# Designing a minibinder for a glyoxalase/fosfomycin resistance/dioxygenase domain-containing protein from Xanthomonadaceae

Target sequence: MHITPYLYFEGTCCAAFAHYQRVLGGELMLTTYAQMPPHAGSQVAIDAAAADLVMHVTLAGSDGPRLMGSDMPPGQRLQGAKPVSVGLGFDDTLEAERAYAALAEGGQVQMPFGETFWAEGFGMCTDRFGIQWLVNGRDRSL

Starting binder: GEEEVKEKAFEKMYKFLEDVEREVRRKNGDGEDAAEELAEILFLVKHVFFAWLNKIIRKLRNQ

Folding the sequences together gives this model.
Amino acid sequence: MHITPYLYFEGTCCAAFAHYQRVLGGELMLTTYAQMPPHAGSQVAIDAAAADLVMHVTLAGSDGPRLMGSDMPPGQRLQGAKPVSVGLGFDDTLEAERAYAALAEGGQVQMPFGETFWAEGFGMCTDRFGIQWLVNGRDRSL
Amino acid sequence: GEEEVKEKAFEKMYKFLEDVEREVRRKNGDGEDAAEELAEILFLVKHVFFAWLNKIIRKLRNQ
Repeated sequence: MHITPYLYFEGTCCAAFAHYQRVLGGELMLTTYAQMPPHAGSQVAIDAAAADLVMHVTLAGSDGPRLMGSDMPPGQRLQGAKPVSVGLGFDDTLEAERAYAALAEGGQVQMPFGETFWAEGFGMCTDRFGIQWLVNGRDRSL
Repeated sequence: GEEEVKEKAFEKMYKFLEDVEREVRRKNGDGEDAAEELAEILFLVKHVFFAWLNKIIRKLRNQ
């Protein structure tokens, strides 16, 4: 089981992760909104103001990802209570499912725990204390 | 190579997101609340996807 924080920013993600890399070490893997492949229907709108915003960044060590982050899409602002989400990754999908169910009890479900193309099981919930969780079972290969 | 892996991964991701959009709209219709819920799910799911994709890319780089 491993835990990976997801950090959200309003335009400062690149500068923040450059700083974190200097402090913590590791490798940055960064994708901007401009670097997304074209896709009909669900594509994030790209204009000059958004092009350099960070769609996703990973700061990784030798043991895997340590921190992740992004800039909010243009026009979206952080809620004071949700500047971060917590990712849980399990090697045992049954343990992941049990953890998800416990975290979701009394909270809100964004995505019920179930199979995806990247994982044997995955779910998203906000617990009764307002903390957002992303729970992943065993990874699937591509 | 890495570009072929990324293209394949993004293709799967876009299909997955289309399925999510269909399900959210089926449950909630096409109103503002459904659009907001969909945007939140899409924003959050991308982190798990990139965590998974980045593990694959790092394995390729370490080969």

All structures and binding effects described here are computed predictions rather than measurements.

## Design 1: Phe16Pro, Glu18His, Glu40Asp

Problem: Binder Phe16 packs against the target's Met111, Thr116, Phe117 and Trp118, Glu18 grazes target His39, and Glu40 hydrogen-bonds to target Gln132. How do these swaps compare with the parent, the best design so far?

Solution: The design ranks far worse and has no reliable pose. Proline probably disrupts the first helix while removing an aromatic anchor.

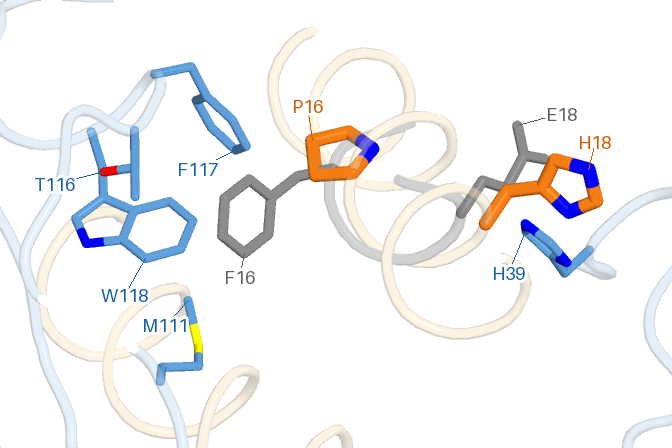
Phe16Pro and Glu18His near target His39, Phe117 and Trp118, with old side chains gray, new ones orange and target residues blue. Throughout, dashed lines are the polar contacts of just the one model drawn; the text goes by what most predictions agree on, which may be fewer bonds.

## Design 2: Glu18Leu, Asn54Tyr, Ile57Trp

Problem: Glu18 skims target His39. Asn54 and Ile57 touch target Met29, and Asn54 hydrogen-bonds to target Thr58. What do more hydrophobic residues do?

Solution: Predicted binding is reduced. Leu18 makes no lasting contact, and Trp57 still touches only Met29. Tyr54 adds packing but gives up the hydrogen bond, while binder Arg58 loses its salt bridge to target Glu27. The lost polar contacts may outweigh the added surface.

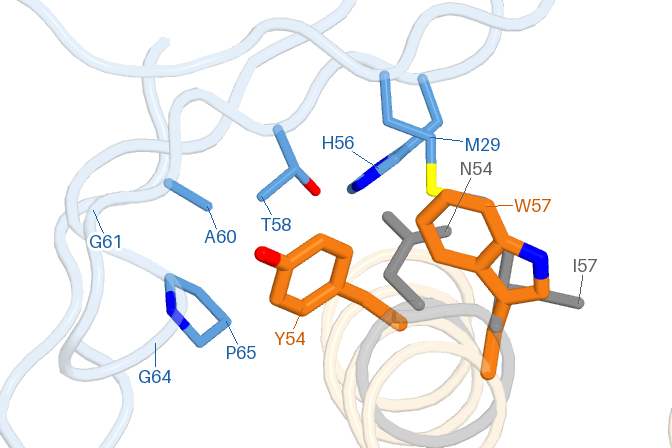
Asn54Tyr and Ile57Trp near target Met29 and Thr58.

## Design 3: Lys12Gln, Met13Leu, Phe43Trp, His47Asn

Problem: Lys12 and Met13 touch target Phe117, with Lys12 also reaching Leu142. Phe43 lies against target Tyr8, Met72 and Pro73. His47 packs on target Tyr6, Tyr8 and Gly69 and hydrogen-bonds to His56 and Ser70. How does this combination fare?

Solution: It is a better predicted binder and becomes the parent. Trp43 keeps the packing and adds hydrogen bonds to target Tyr33 and Ser70, while the smaller Asn47 still bonds to His56. Gln12 and Leu13 touch less than their predecessors. Tryptophan's combination of a broad ring and a hydrogen-bond donor plausibly helps, though no swap is tested alone.

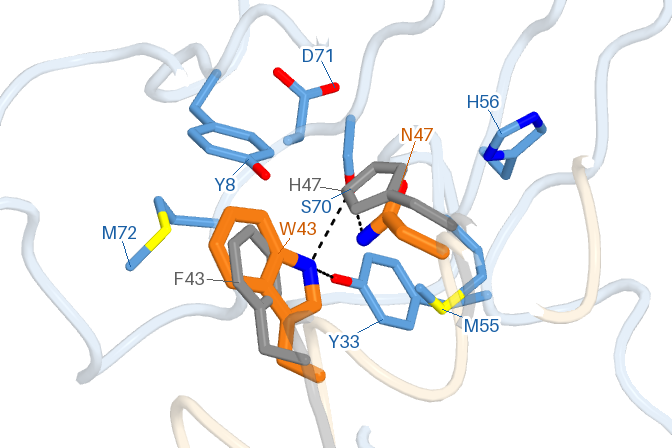
Phe43Trp and His47Asn near target Tyr33, His56 and Ser70.

## Design 4: Phe10Ile, Phe16Lys, Ile57Arg

Problem: Phe10 rests on target Met36 and Pro37, Phe16 on the patch around target Trp118, and Ile57 on target Met29. What follows from these swaps?

Solution: The result is far inferior by the score, and its placement is uncertain. Charged lysine probably suits Phe16's hydrophobic patch poorly, though the other swaps may contribute.

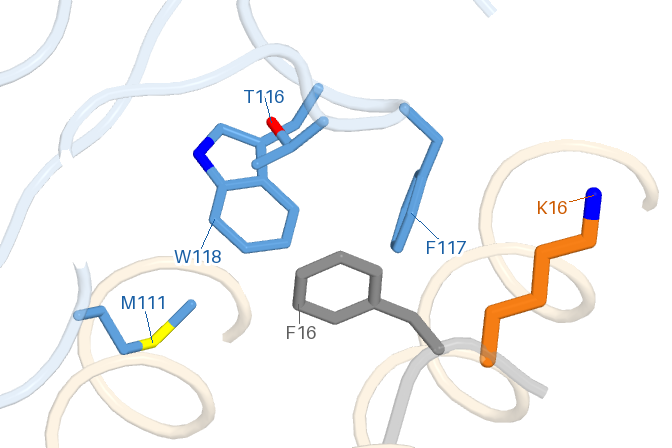
Phe16Lys, laid onto the parent's pose, near target Met111, Phe117 and Trp118.

## Design 5: Gln12Lys, Trp43Tyr, Asn47His, Arg58Leu

Problem: Gln12 touches target Phe117, Trp43 bonds to target Tyr33 and Ser70, and Asn47 to target His56. Arg58 forms a salt bridge with target Glu27 and bonds to the Gly61 backbone. Where does this set rank?

Solution: It ranks worse. Lys12 and His47 gain packing, but Tyr43 loses the Tyr33 bond and Leu58 keeps only a contact with target Met29. The missing polar links are a likely cost.

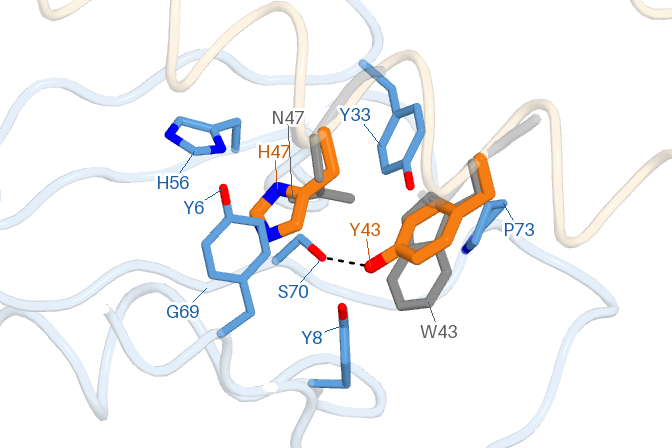
Trp43Tyr and Asn47His near target Tyr6, Tyr33 and His56.

## Design 6: Ile41Leu, Val45Ala, Ala51Gly

Problem: Ile41 touches target Gln110 and Met111, Val45 target Met111 and Trp118, and Ala51 target Met68. How does reshaping these residues affect the prediction?

Solution: The design is predicted to bind more weakly. Leu41 adds target Met124, but Ala45 and Gly51 only brush the surface. They probably leave gaps, and glycine may also loosen the helix.

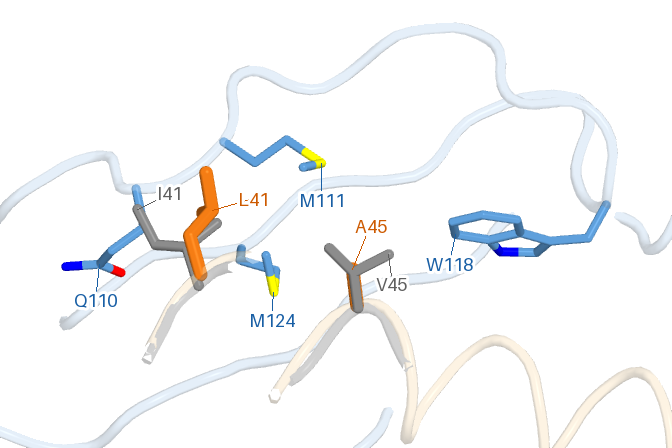
Ile41Leu and Val45Ala near target Met111, Trp118 and Met124.

## Design 7: Glu18Asp, Val45Ile, Asn62Arg

Problem: Glu18 grazes target His39, Val45 packs against target Met111 and Trp118, and Asn62 has no lasting contact. What do these swaps bring?

Solution: Predicted binding is improved, making this the parent. Asp18 hydrogen-bonds to His39, Ile45 keeps valine's partners, and Arg62 stays free. The new bond or fuller hydrophobic packing could explain the gain.

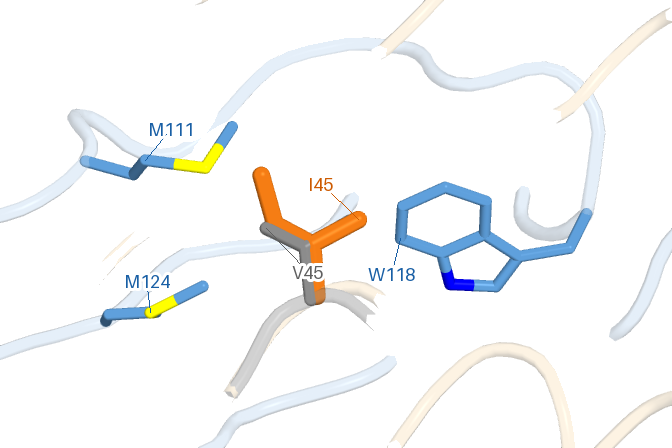
Val45Ile near target Met111, Trp118 and Met124.

## Design 8: Lys46Arg, Lys55Asn, Arg58Phe

Problem: Lys46 touches target Met55, while Lys55 and Arg58 form salt bridges with target Asp139 and Glu27, respectively. How does this trio compare?

Solution: It is a poorer predicted binder. Arg46 keeps its contact, and Asn55 and Phe58 retain some packing, but both salt bridges vanish. These acidic target residues appear to favor positive partners.

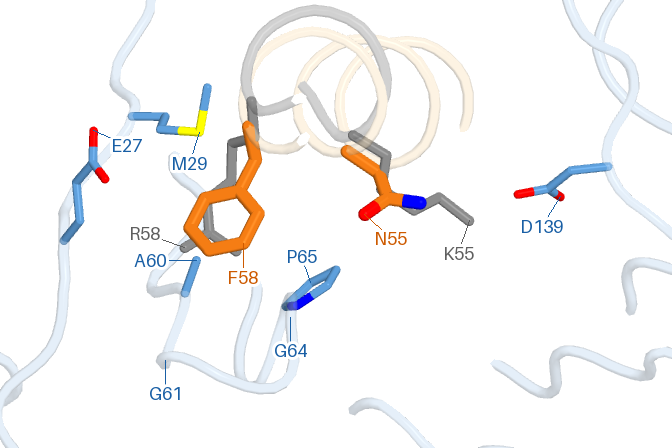
Arg58Phe and Lys55Asn near target Glu27 and Asp139.

## Design 9: Leu44Ala, Ala51Asn, Trp52Gln

Problem: Leu44 touches target Tyr8 and Met124, and Ala51 target Met68. Trp52 packs among target Phe117, Trp118, Asp139 and Leu142, bonding to the Trp118 and Arg140 backbones. What happens when they change?

Solution: Predicted binding is greatly reduced. Ala44 loses Tyr8, Asn51 has no stable contact, and Gln52 loses Phe117 and the Trp118 bond. Thinner hydrophobic packing is the likely cause.

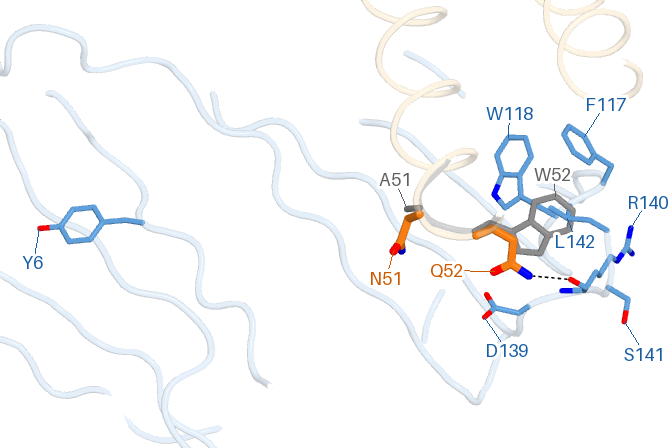
Trp52Gln and Ala51Asn near target Phe117, Trp118 and Arg140.

## Design 10: Leu13Glu, Phe16Leu, Glu40Ala, Phe49Arg

Problem: Leu13, Phe16 and Phe49 all touch target Phe117, while Glu40 skims target Gln76 and Gln132. What is the effect of replacing them?

Solution: The design ranks far worse, with no dependable pose. Adding charges and removing rings probably spoils the hydrophobic cluster around Phe117.

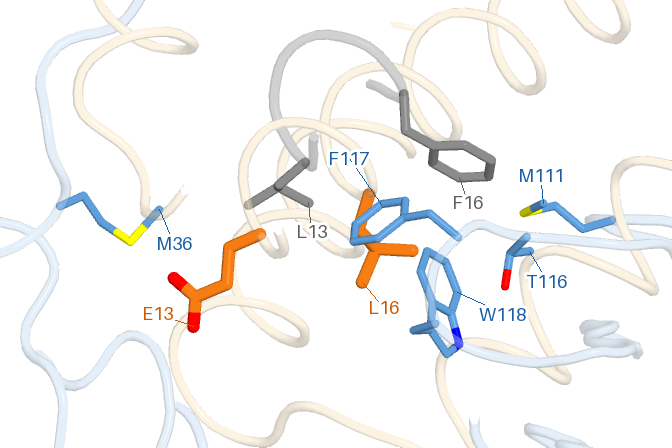
Phe16Leu and Leu13Glu, laid onto the parent's pose, near target Phe117 and Trp118.

## Design 11: Phe10Thr, Trp43Leu, Leu44Thr

Problem: Phe10 covers target Met36 and Pro37, Trp43 bonds to target Tyr33 and Ser70, and Leu44 touches target Tyr8 and Met124. How do smaller residues perform?

Solution: They are inferior by the score. Thr10 loses Met36, Thr44 trades Tyr8 for target Leu134, and Leu43 cannot form tryptophan's hydrogen bonds. Each loss may contribute.

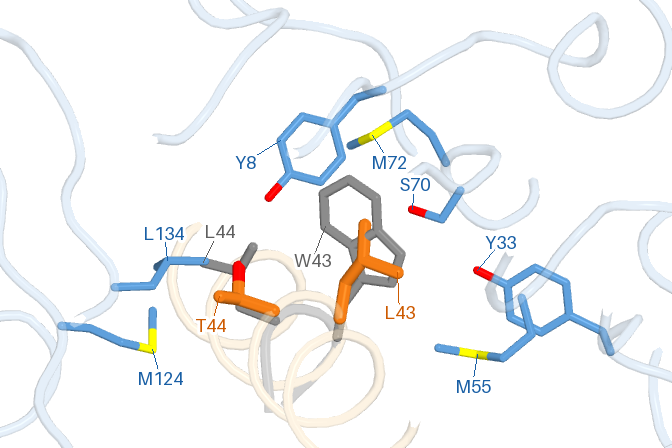
Trp43Leu and Leu44Thr near target Tyr8, Tyr33 and Met124.

## Design 12: Asp18Arg, Glu36Arg, Trp43Phe, Val48Ala

Problem: Asp18 bonds to target His39, Trp43 bonds to target Tyr33 and Ser70, and Glu36 is free. Val48 sits among target Tyr6, Trp118, Phe122 and Leu134. What does the model predict?

Solution: The design is predicted to bind much more weakly. Arg18 keeps the His39 bond and Arg36 brushes target Gln79. Phe43 loses its hydrogen bonds and Ala48 loses Tyr6 and Leu134, which probably outweighs new bonds from binder Lys46 and Asn47.

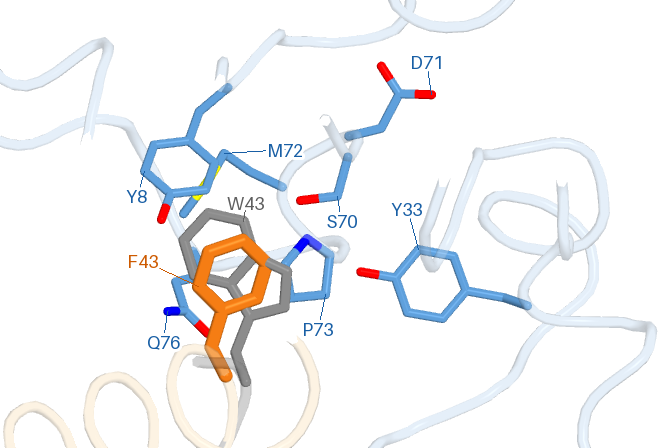
Trp43Phe near target Tyr8, Tyr33 and Ser70.

## Design 13: Asp18Glu, Trp43Phe, Asn47His

Problem: Asp18 bonds to target His39, Trp43 to target Tyr33 and Ser70, and Asn47 to target His56. What does restoring the starting residues do?

Solution: This is a much poorer predicted binder. Glu18 and Phe43 make none of those bonds, and His47 bonds to target Tyr6 and Ser70 instead of His56. The parent's hydrogen-bond network seems to matter as a group.

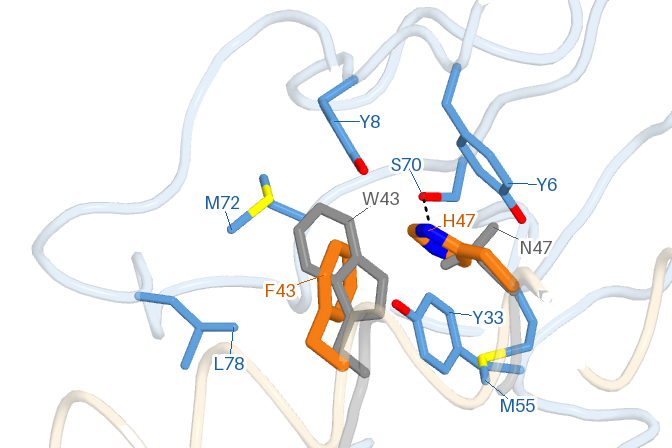
Trp43Phe and Asn47His near target Tyr6, Tyr33 and Ser70.

## Design 14: Trp43Tyr, Asn47Val, Arg58Tyr

Problem: Trp43 bonds to target Tyr33 and Ser70, Asn47 to target His56, and Arg58 pairs with target Glu27. How do these replacements rank?

Solution: They rank far worse, and the pose is unresolved. Valine's side chain cannot hydrogen-bond and tyrosine lacks arginine's charge, so several polar anchors may fail together.

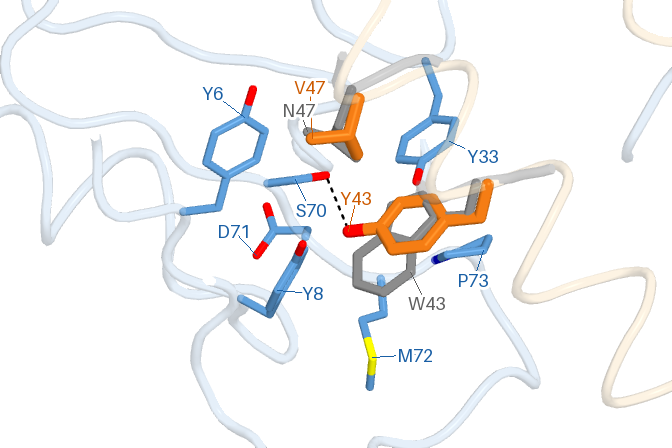
Trp43Tyr and Asn47Val near target Tyr6, Tyr33 and Ser70.

## Design 15: Phe10Met, Phe50Ala, Arg61Gln

Problem: Phe10 touches target Met36 and Pro37, Phe50 covers target Thr31, Met36, Met55 and His56, and Arg61 grazes target Glu27 and Met29. What do the swaps change?

Solution: Predicted binding is reduced. None of the new residues holds a contact. Removing both rings probably leaves the methionine-rich surface uncovered.

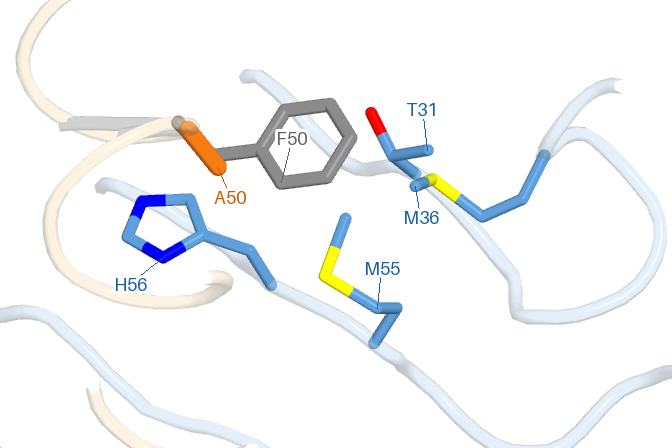
Phe50Ala near target Thr31, Met36, Met55 and His56.

## Design 16: Glu36Asp, Glu40Leu, Leu42Thr

Problem: Glu36 and Leu42 have no lasting target contacts, and Glu40 skims target Gln76 and Gln132. How does this set fare?

Solution: It is superior by the score and becomes the parent. Asp36 touches target Gln79, Leu40 packs against target Gly80 and Ala81, and Thr42 stays free. Binder Trp43 gains packing on target Leu78 and a bond to the Asp71 backbone. Closer contact with this target loop may explain the gain.

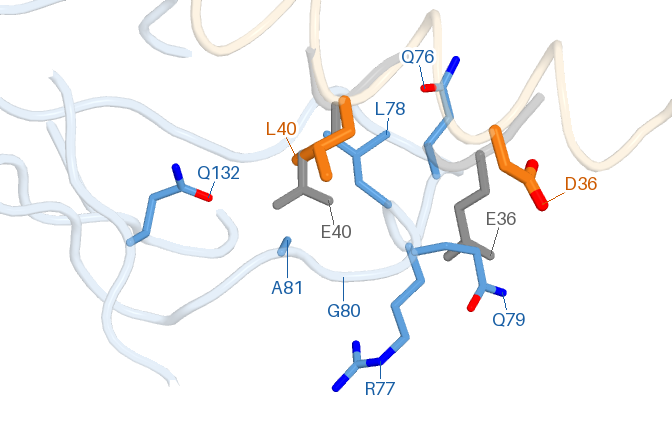
Glu40Leu and Glu36Asp near target Gln79, Gly80 and Ala81.

## The resulting binder

Design 16 is best overall, carrying the swaps from designs 3, 7 and 16. It ranks far better than the start and has a confidently predicted interface.

Final sequence: GEEEVKEKAFEQLYKFLDDVEREVRRKNGDGEDAADELALITWLIKNVFFAWLNKIIRKLRRQ

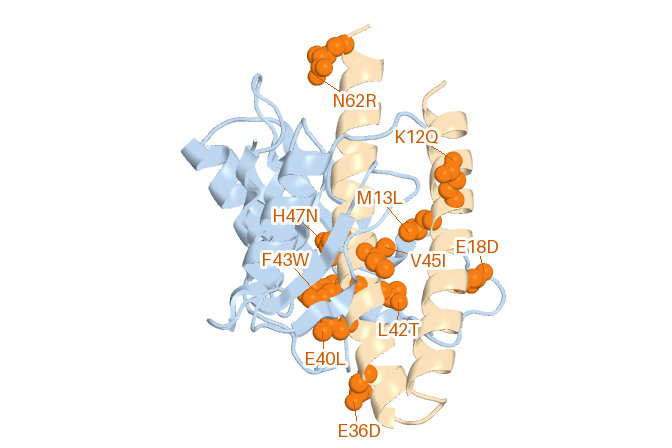
The final complex, with the target pale blue, the binder pale orange and side chains that differ from the start as orange spheres.

## What this target wants

Because swaps come in groups, individual preferences are inferences. The predictions favor a hydrophobic core, with binder Phe16, Phe49 and Trp52 around target Phe117, Ile45 and Val48 against target Trp118, and Phe10 and Phe50 over target Met36. Binder Leu44 and the small Ala51 fill out this packing.

They also favor well-placed polar groups: binder Trp43 bonding to target Tyr33 and Ser70, Asn47 to His56, Asn54 to Thr58 and Asp18 to His39. Positive residues at binder positions 55 and 58 suit target Asp139 and Glu27, and leucine at 40 suits the target's Gly80 and Ala81.

By these predictions, it is best to avoid shrinking or charging the hydrophobic core, putting proline or glycine in the helices, replacing Trp43, or trading salt bridges for uncharged bulk.